# Side-chain swaps in a minibinder against a YlxR domain protein

The site posed a problem of mixed chemistry: a largely helical surface where nonpolar side chains sat among glutamates and lysines. A binder had to cover the former while leaving the charges paired or in water.

The target was a YlxR domain-containing protein from Mycoplasmatota: MNLMKMNEINSLKRKCIITNEIIEISKLIRFDYKKATNILKIDWNKNMNGRGAYFVPEKQNWEKIKKTRALNRIFKTNFTFELYLKLEPELEEKLWAKKHQD

The starting binder, 93 residues long, faced it with a β-sheet: MKVTDVFEMLKEELRDKVELELIDNNKTIELRAKGVALVFIKYGKTIYVSMAAYQNINGKKELRYYSLYFDKNTTEEEVKAWIRWLRGIVDAQ

Predicted starting complex, target first:
Amino acid sequence: MNLMKMNEINSLKRKCIITNEIIEISKLIRFDYKKATNILKIDWNKNMNGRGAYFVPEKQNWEKIKKTRALNRIFKTNFTFELYLKLEPELEEKLWAKKHQD
Amino acid sequence: MKVTDVFEMLKEELRDKVELELIDNNKTIELRAKGVALVFIKYGKTIYVSMAAYQNINGKKELRYYSLYFDKNTTEEEVKAWIRWLRGIVDAQ
Repeated sequence: MNLMKMNEINSLKRKCIITNEIIEISKLIRFDYKKATNILKIDWNKNMNGRGAYFVPEKQNWEKIKKTRALNRIFKTNFTFELYLKLEPELEEKLWAKKHQD
Repeated sequence: MKVTDVFEMLKEELRDKVELELIDNNKTIELRAKGVALVFIKYGKTIYVSMAAYQNINGKKELRYYSLYFDKNTTEEEVKAWIRWLRGIVDAQ
């Protein structure tokens, strides 16, 4: 996939579940939920085929997602605290870990 | 510091008070007790820790989140001291 094609795909827009802003998906993080298997994952490559939810990847927005259990509301599923706690290290490593790489 | 070292320190201090699980080829620890949940996951040389616990804040029971990590500079003594603090949180539930 060349760079121009990737940029065109990333110009699609989605609503952030915390801020309600409609933003290019290239600036958002996607959660993917497959109801049949009850599996929720972070979809880094935006190529999974489950139901999606998107947020602006600022730490404060993630803290609000945890505090309000927003994924439970969005996906109408009672996800455990462990699920949120498991997602957090993955987000920290991929998005905010520049402080940890040394 | 290895995840298995942390797991053994947790077992020693908290086994009778918490459910502990070592999973994902010894990369991940899950810990659960009344009002408390933690996940420890190793990425690279860093163990990330995510915690949720109910605490009494100004007379009100509130769910609080803690995020920390153990890296190359974290000593065994520091981890054990943190685990003793965690025991206090678990005991308060």

All structures and outcomes here were predicted by computer, and none was tested experimentally. Every swap was in the binder, and each mutant was built on and compared with the current lead, initially the starting design.

## Ala37 to Trp, Tyr48 to Gln

Ala37, on strand 3, grazed target Glu82 and Leu85. Tyr48, on strand 4, lay against target Pro89, Glu92 and Glu93, hydrogen-bonding to the last. Judged against the current lead, the mutant's predicted hold was far looser, and it was dropped. No reliable pose emerged, so lost ring packing and tryptophan crowding both remained possible causes.

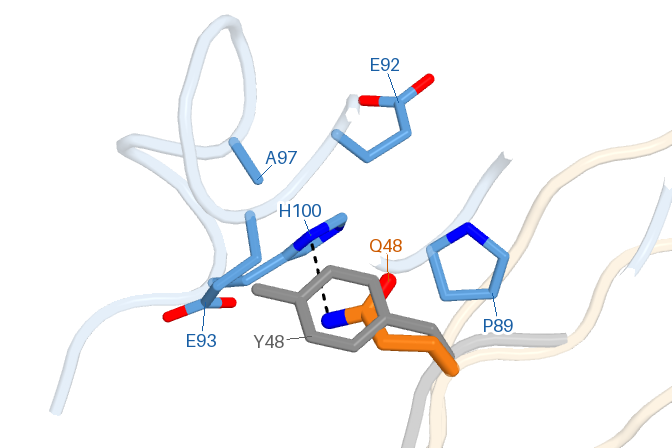
Tyr48 to Gln near target Pro89, Glu92 and Glu93, with the old side chain gray, the new one orange and target residues blue. The close-ups each come from a single predicted structure, whose polar contacts are dashed; the text follows the consensus of the predictions, so the two can differ.

## Thr46 to Arg, Ser50 to Thr

On strand 4, Thr46 brushed target His100, while Ser50 met target Leu85, Glu88 and Pro89 and hydrogen-bonded to Glu88. In simulations, this mutant was predicted to bind more favorably, and it became the current lead. Arg46 reached target Ala97. Thr50 kept serine's neighbors but bonded to the Leu85 backbone instead. Its extra methyl may have filled a small gap, though either swap could have helped.

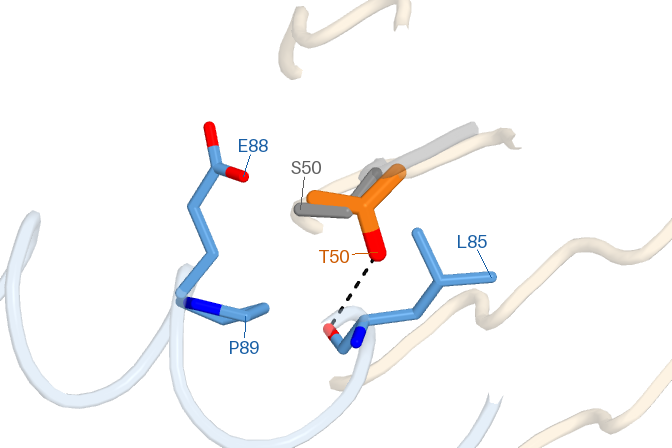
Ser50 to Thr beside target Leu85, Glu88 and Pro89.

## Arg15 to Gly, Glu30 to Val

Loop residue Arg15 had no lasting target contact, and Glu30, on strand 2, formed a salt bridge with target Lys86. The swaps stabilized the modelled complex and were kept. Val30 rested on target Glu82, binder Lys45 paired with target Asp102, and binder Ser67 lost its hydrogen bond to target Glu88. Gly15 stayed uninvolved, and these trades did not clearly explain the gain.

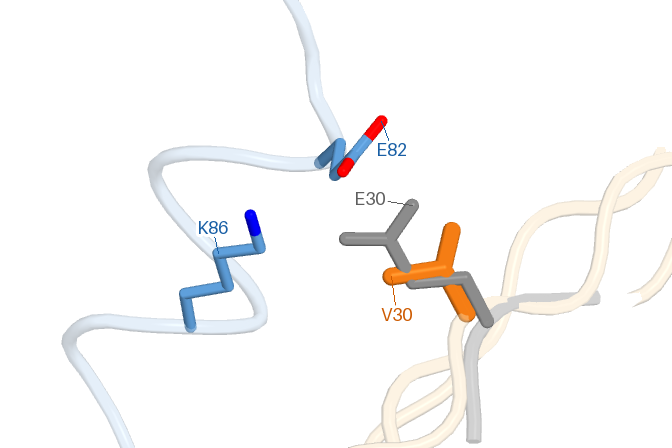
Glu30 to Val with target Glu82 and Lys86.

## Leu38 to Glu, Thr50 to Tyr

Leu38, on strand 3, scarcely reached target Leu85, whereas Thr50 nestled among Leu85, Glu88 and Pro89. Predicted affinity fell steeply, and the current lead stood. The mutant could not be placed reliably. Tyrosine was probably too large, and glutamate may have put a charge in the binder's core.

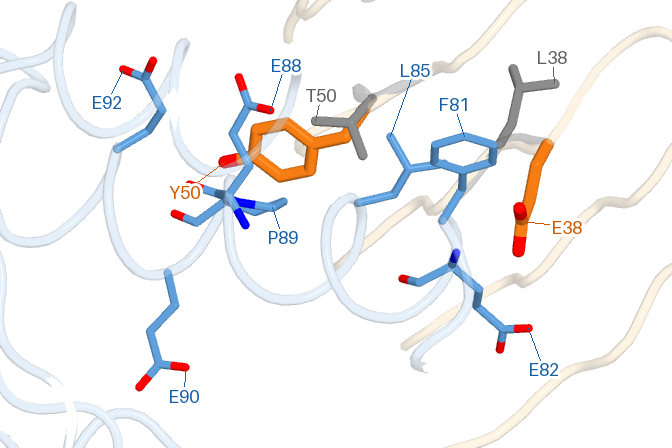
Thr50 to Tyr and Leu38 to Glu, overlaid on the earlier pose, near target Leu85, Glu88 and Pro89.

## Leu38 to Val, Gly44 to Ser

Leu38 and loop residue Gly44 only skimmed target Leu85 and Glu93, respectively. The mutant's computed hold was firmer, making it the current lead. Both new residues stayed marginal, although binder Ser67 regained its bond to target Glu88. An indirect effect, such as valine's preference for strands, seemed plausible.

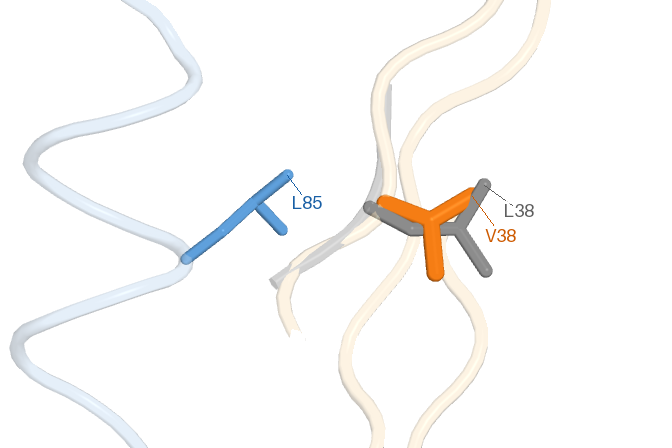
Leu38 to Val near target Leu85.

## Val30 to Glu, Tyr65 to Phe

Val30 touched target Glu82, and Tyr65, on strand 5, leaned on target Lys66 and Lys67. In simulations, the mutant was predicted to bind about as favorably as the current lead, which was retained. Glu30 recovered the Lys86 salt bridge and Phe65 added target Phe81, while binder Arg32 lost its packing against Glu82. Gains and losses may have cancelled.

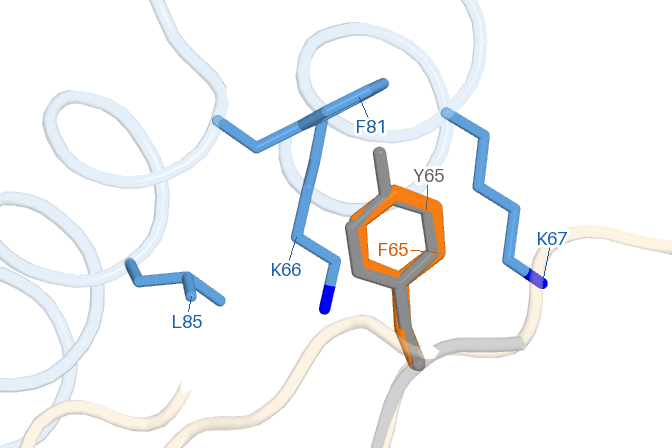
Tyr65 to Phe with target Lys66, Lys67 and Phe81.

## Asp24 to Ser, Arg46 to Ser

Loop residue Asp24 grazed target Lys86, and Arg46 now lay against target His100. The swaps greatly destabilized the modelled complex and were discarded. No dependable pose remained, and such peripheral contacts did not explain so large a loss.

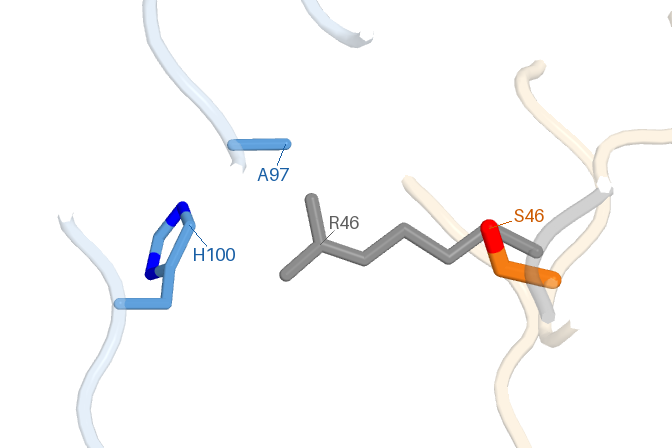
Arg46 to Ser, overlaid on the earlier pose, near target Ala97 and His100.

## Val30 to Glu, Thr50 to Leu

Val30 met target Glu82, and Thr50 bonded to the backbone of target Leu85. Expected affinity fell sharply, leaving the current lead in place. The pose was uncertain, but Glu30 had been tolerated earlier, so suspicion fell on leucine, which is bulkier than threonine and lacks its hydroxyl.

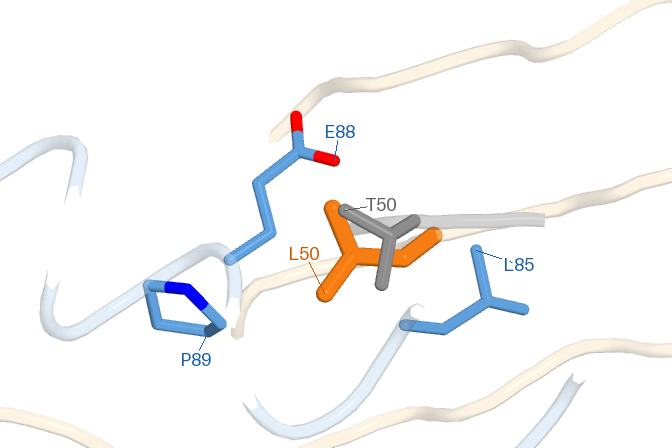
Thr50 to Leu beside target Leu85, Glu88 and Pro89.

## Val6 to Ile, Tyr43 to Arg

Val6, in helix 1, was outside the interface. Tyr43, on strand 3, covered target Pro89, Glu90 and Glu93. The mutant's predicted hold was looser, and it was set aside. Arg43 formed a salt bridge with Glu93 but left Pro89. Binder Ser44 gained hydrogen bonds to Glu93 while binder Tyr48 lost its own, suggesting that arginine disturbed a better arrangement.

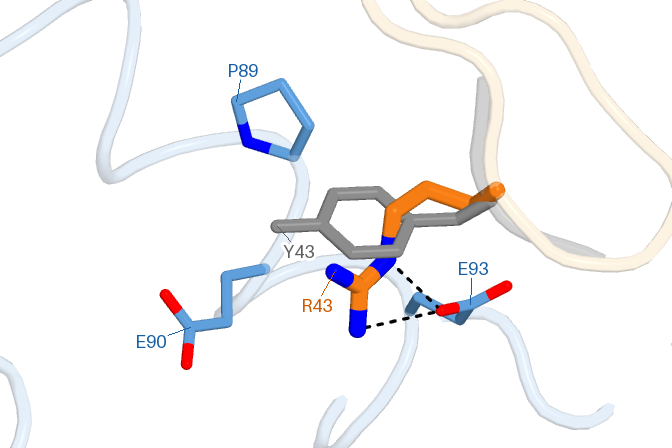
Tyr43 to Arg against target Pro89, Glu90 and Glu93.

## Ile41 to Leu, Met51 to Leu

Ile41, on strand 3, spanned target Lys86 and Pro89, while Met51, on strand 4, hardly met Leu85. The mutant's computed binding was far less favorable than the current lead's, and it was dropped. Leu41 kept only Pro89, which binder Tyr43 no longer packed against. Altered branching at 41 or disturbed internal packing at 51 may have shifted the sheet.

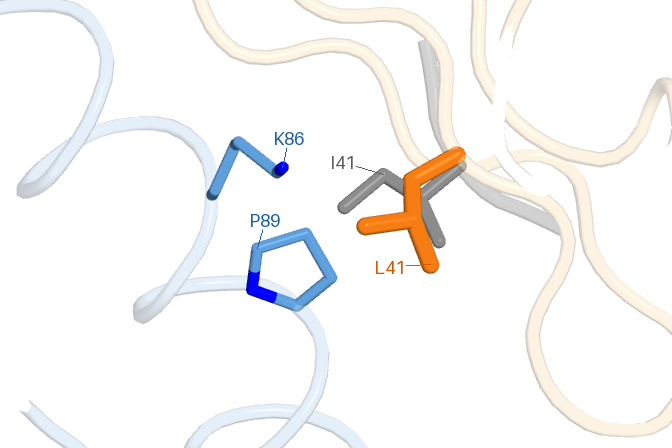
Ile41 to Leu with target Lys86 and Pro89.

## Val38 to Trp, Leu63 to Ala

Val38 brushed target Leu85, and Leu63, on strand 5, pressed against target Phe81. The pair strongly destabilized the predicted complex and was not kept. Ala63 still reached Phe81, joined by binder Tyr54, and Trp38 stayed marginal. Alanine probably covered the ring less well, and tryptophan may have strained the fold.

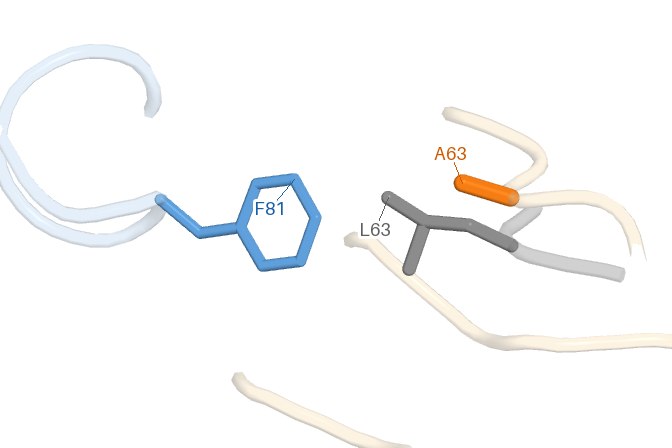
Leu63 to Ala beside target Phe81.

## Tyr48 to Trp, Met51 to Leu

Tyr48 lay across target Pro89, Glu92 and Glu93, and Met51 skimmed Leu85. With these swaps, computed affinity fell, so the current lead stood. Trp48 kept the hydrogen bond to Glu93 but lost the packing there, and Leu51 remained peripheral. Since Leu51 had appeared in another lower-ranked mutant, tryptophan could not be singled out.

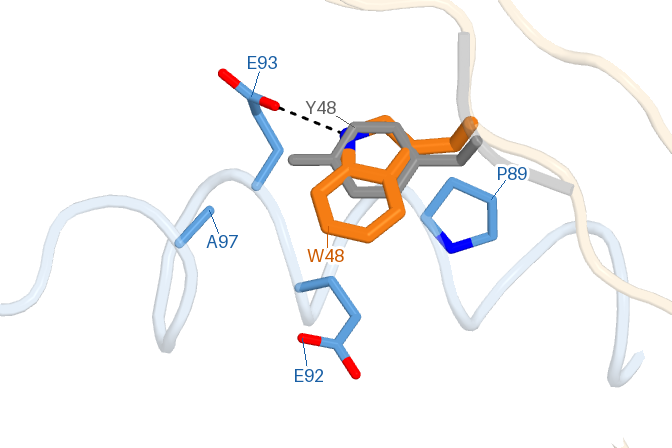
Tyr48 to Trp against target Pro89, Glu92 and Glu93.

## Met51 to Tyr, Ser67 to Asn

Met51 scarcely touched target Leu85, and Ser67, on strand 5, hydrogen-bonded to target Glu88. The mutant's modelled hold was far looser, and it was discarded. Asn67 kept the bond and Tyr51 stayed marginal, so the contacts offered no explanation. Position 51 probably faced the binder's core, where side-chain shape could matter.

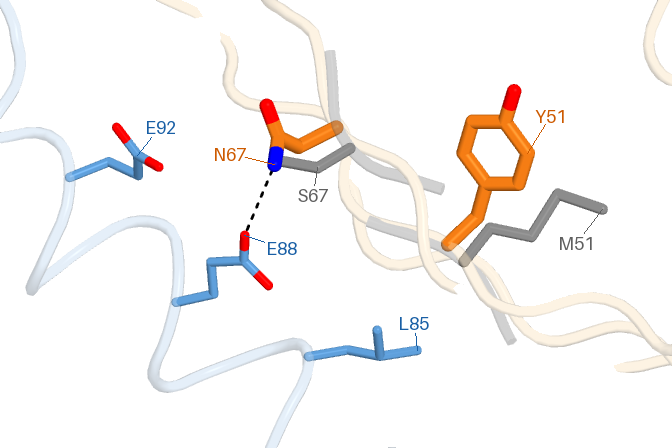
Ser67 to Asn and Met51 to Tyr near target Leu85, Glu88 and Glu92.

## Asp24 to Tyr, Arg32 to Ala

Asp24 grazed target Lys86, while Arg32, on strand 2, lay against target Glu82 in a salt bridge. In simulations, the mutant was predicted to bind less favorably, and it was not adopted. Tyr24 remained peripheral and Ala32 made no lasting contact, so the lost charge pair seemed the likelier cause.

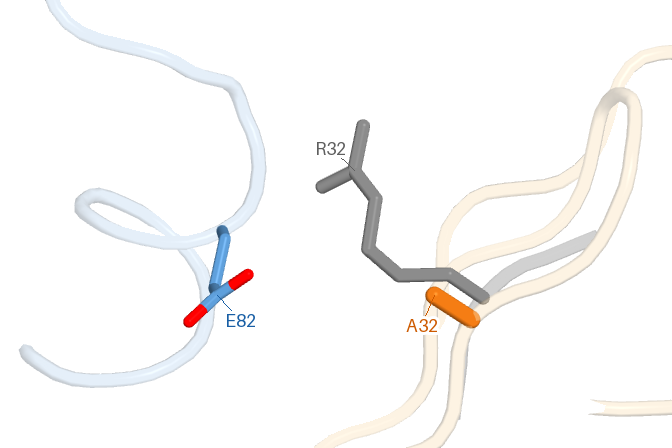
Arg32 to Ala near target Glu82.

## Glu21 to Ser, Ile41 to Val

Glu21, on strand 1, had no stable target partner, and Ile41 met target Lys86 and Pro89. The swaps left the complex's predicted stability about unchanged and were not carried forward. Val41 kept only Pro89, as leucine had, so the Lys86 contact looked dispensable. Sharing isoleucine's β-branching may have made valine acceptable.

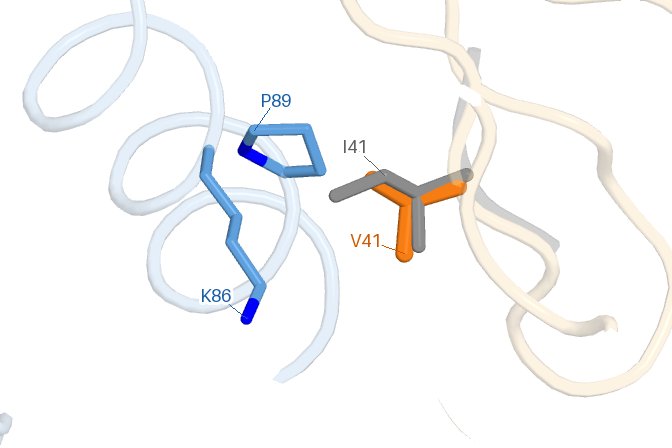
Ile41 to Val with target Lys86 and Pro89.

## Ala52 to Val, Tyr65 to Trp

Ala52, on strand 4, touched target Leu85, and Tyr65 rested on target Lys66 and Lys67. Predicted affinity rose, and the mutant became the current lead. Val52 added target Phe81, while Trp65 spread over Lys66, Phe81, Tyr84 and Leu85. Together they probably buried more nonpolar surface, outweighing the loss of binder Ser67's bond to target Glu88.

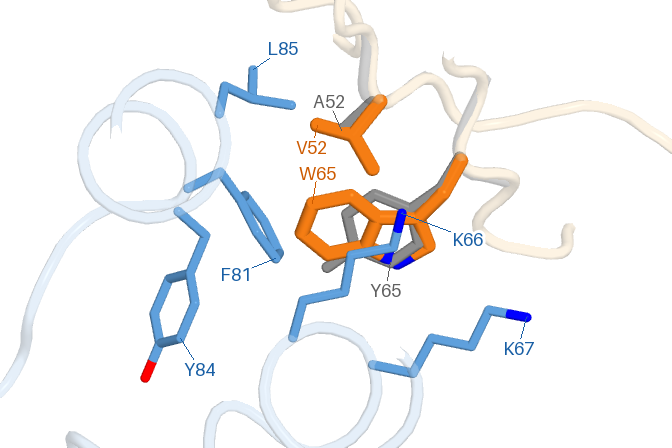
Tyr65 to Trp and Ala52 to Val among target Lys66, Phe81, Tyr84 and Leu85.

## Tyr43 to Arg, Arg46 to Asn

Tyr43 covered target Pro89, Glu90 and Glu93, while Arg46 by now only brushed target Ala97, Lys98 and His100. The mutant's computed hold was looser, and the current lead stood. Asn46 lost touch with the target. Arg43 kept all three neighbors and paired with Glu93, but binder Tyr48 again lost its bond there, suggesting competition for that carboxylate.

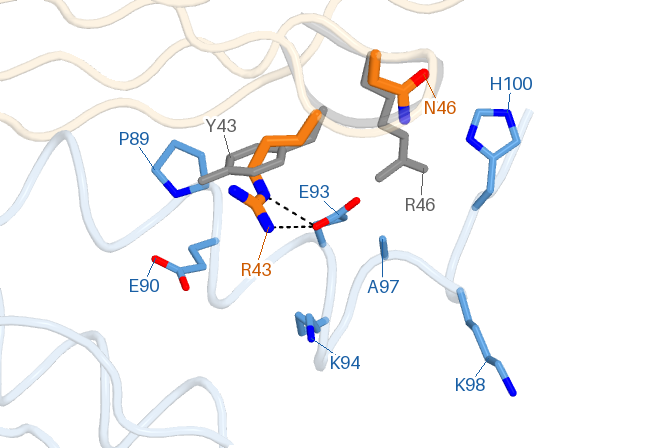
Tyr43 to Arg and Arg46 to Asn near target Pro89, Glu93, Ala97 and His100.

## Tyr48 to Gln, Leu63 to Val

Tyr48 engaged target Pro89, Glu92 and Glu93, and Leu63 met Phe81. The mutant's modelled binding was far less favorable than the current lead's, and it was dropped. As with the earlier Gln48 mutant, no trustworthy pose emerged. That implicated the missing ring, although the swap was never tested alone.

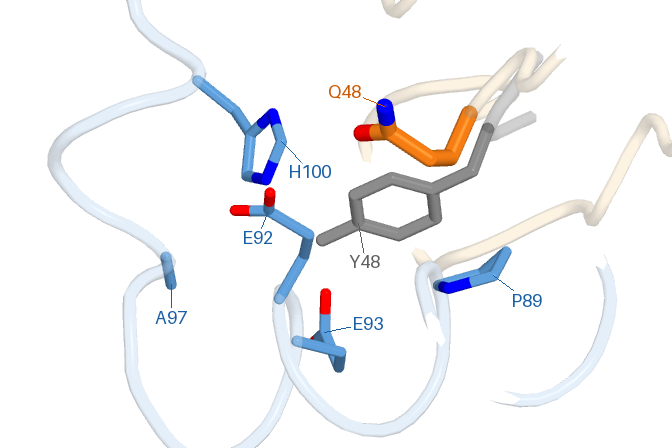
Tyr48 to Gln beside target Pro89, Glu92 and Glu93.

## The resulting design

The best design came from the Ala52 to Val, Tyr65 to Trp mutant and also carried Gly15, Val30, Val38, Ser44, Arg46 and Thr50. It was predicted to bind far better than the start, with a confidently modelled interface.

Its sequence was: MKVTDVFEMLKEELGDKVELELIDNNKTIVLRAKGVAVVFIKYSKRIYVTMVAYQNINGKKELRWYSLYFDKNTTEEEVKAWIRWLRGIVDAQ

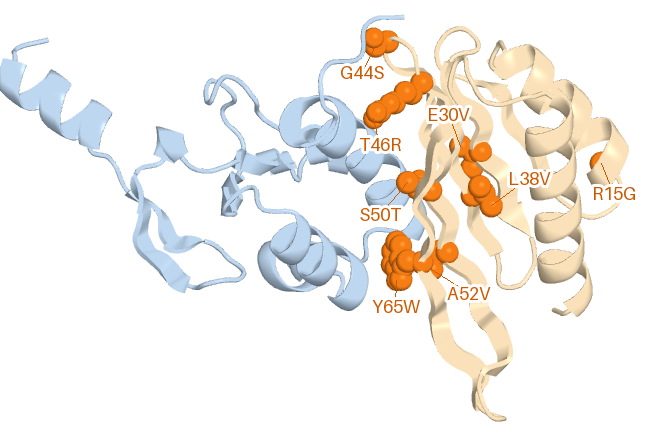
The final complex, with the target pale blue, the binder pale orange and side chains that differ from the start as orange spheres.

## What the predictions favored

The predictions favored broad nonpolar cover of target Phe81, Tyr84 and Leu85, supplied by binder Val39, Val52, Leu63 and Trp65. Around target Pro89, they favored a β-branched residue at binder position 41, tyrosines at 43 and 48, and a small hydroxyl-bearing residue, threonine, at 50. Polar links ran from binder Arg32 to target Glu82 and from binder Tyr48 to target Glu93. Position 30 accepted valine or glutamate.

Because swaps came in pairs, individual blame remained an inference. The predictions disfavored designs with bulk at 50, glutamine at 48, arginine at 43, leucine at 41, a smaller residue at 63, or no arginine at 32 or 46. They also disfavored those that replaced Met51 or put a charge or large ring at 38, even though both positions hardly touched the target.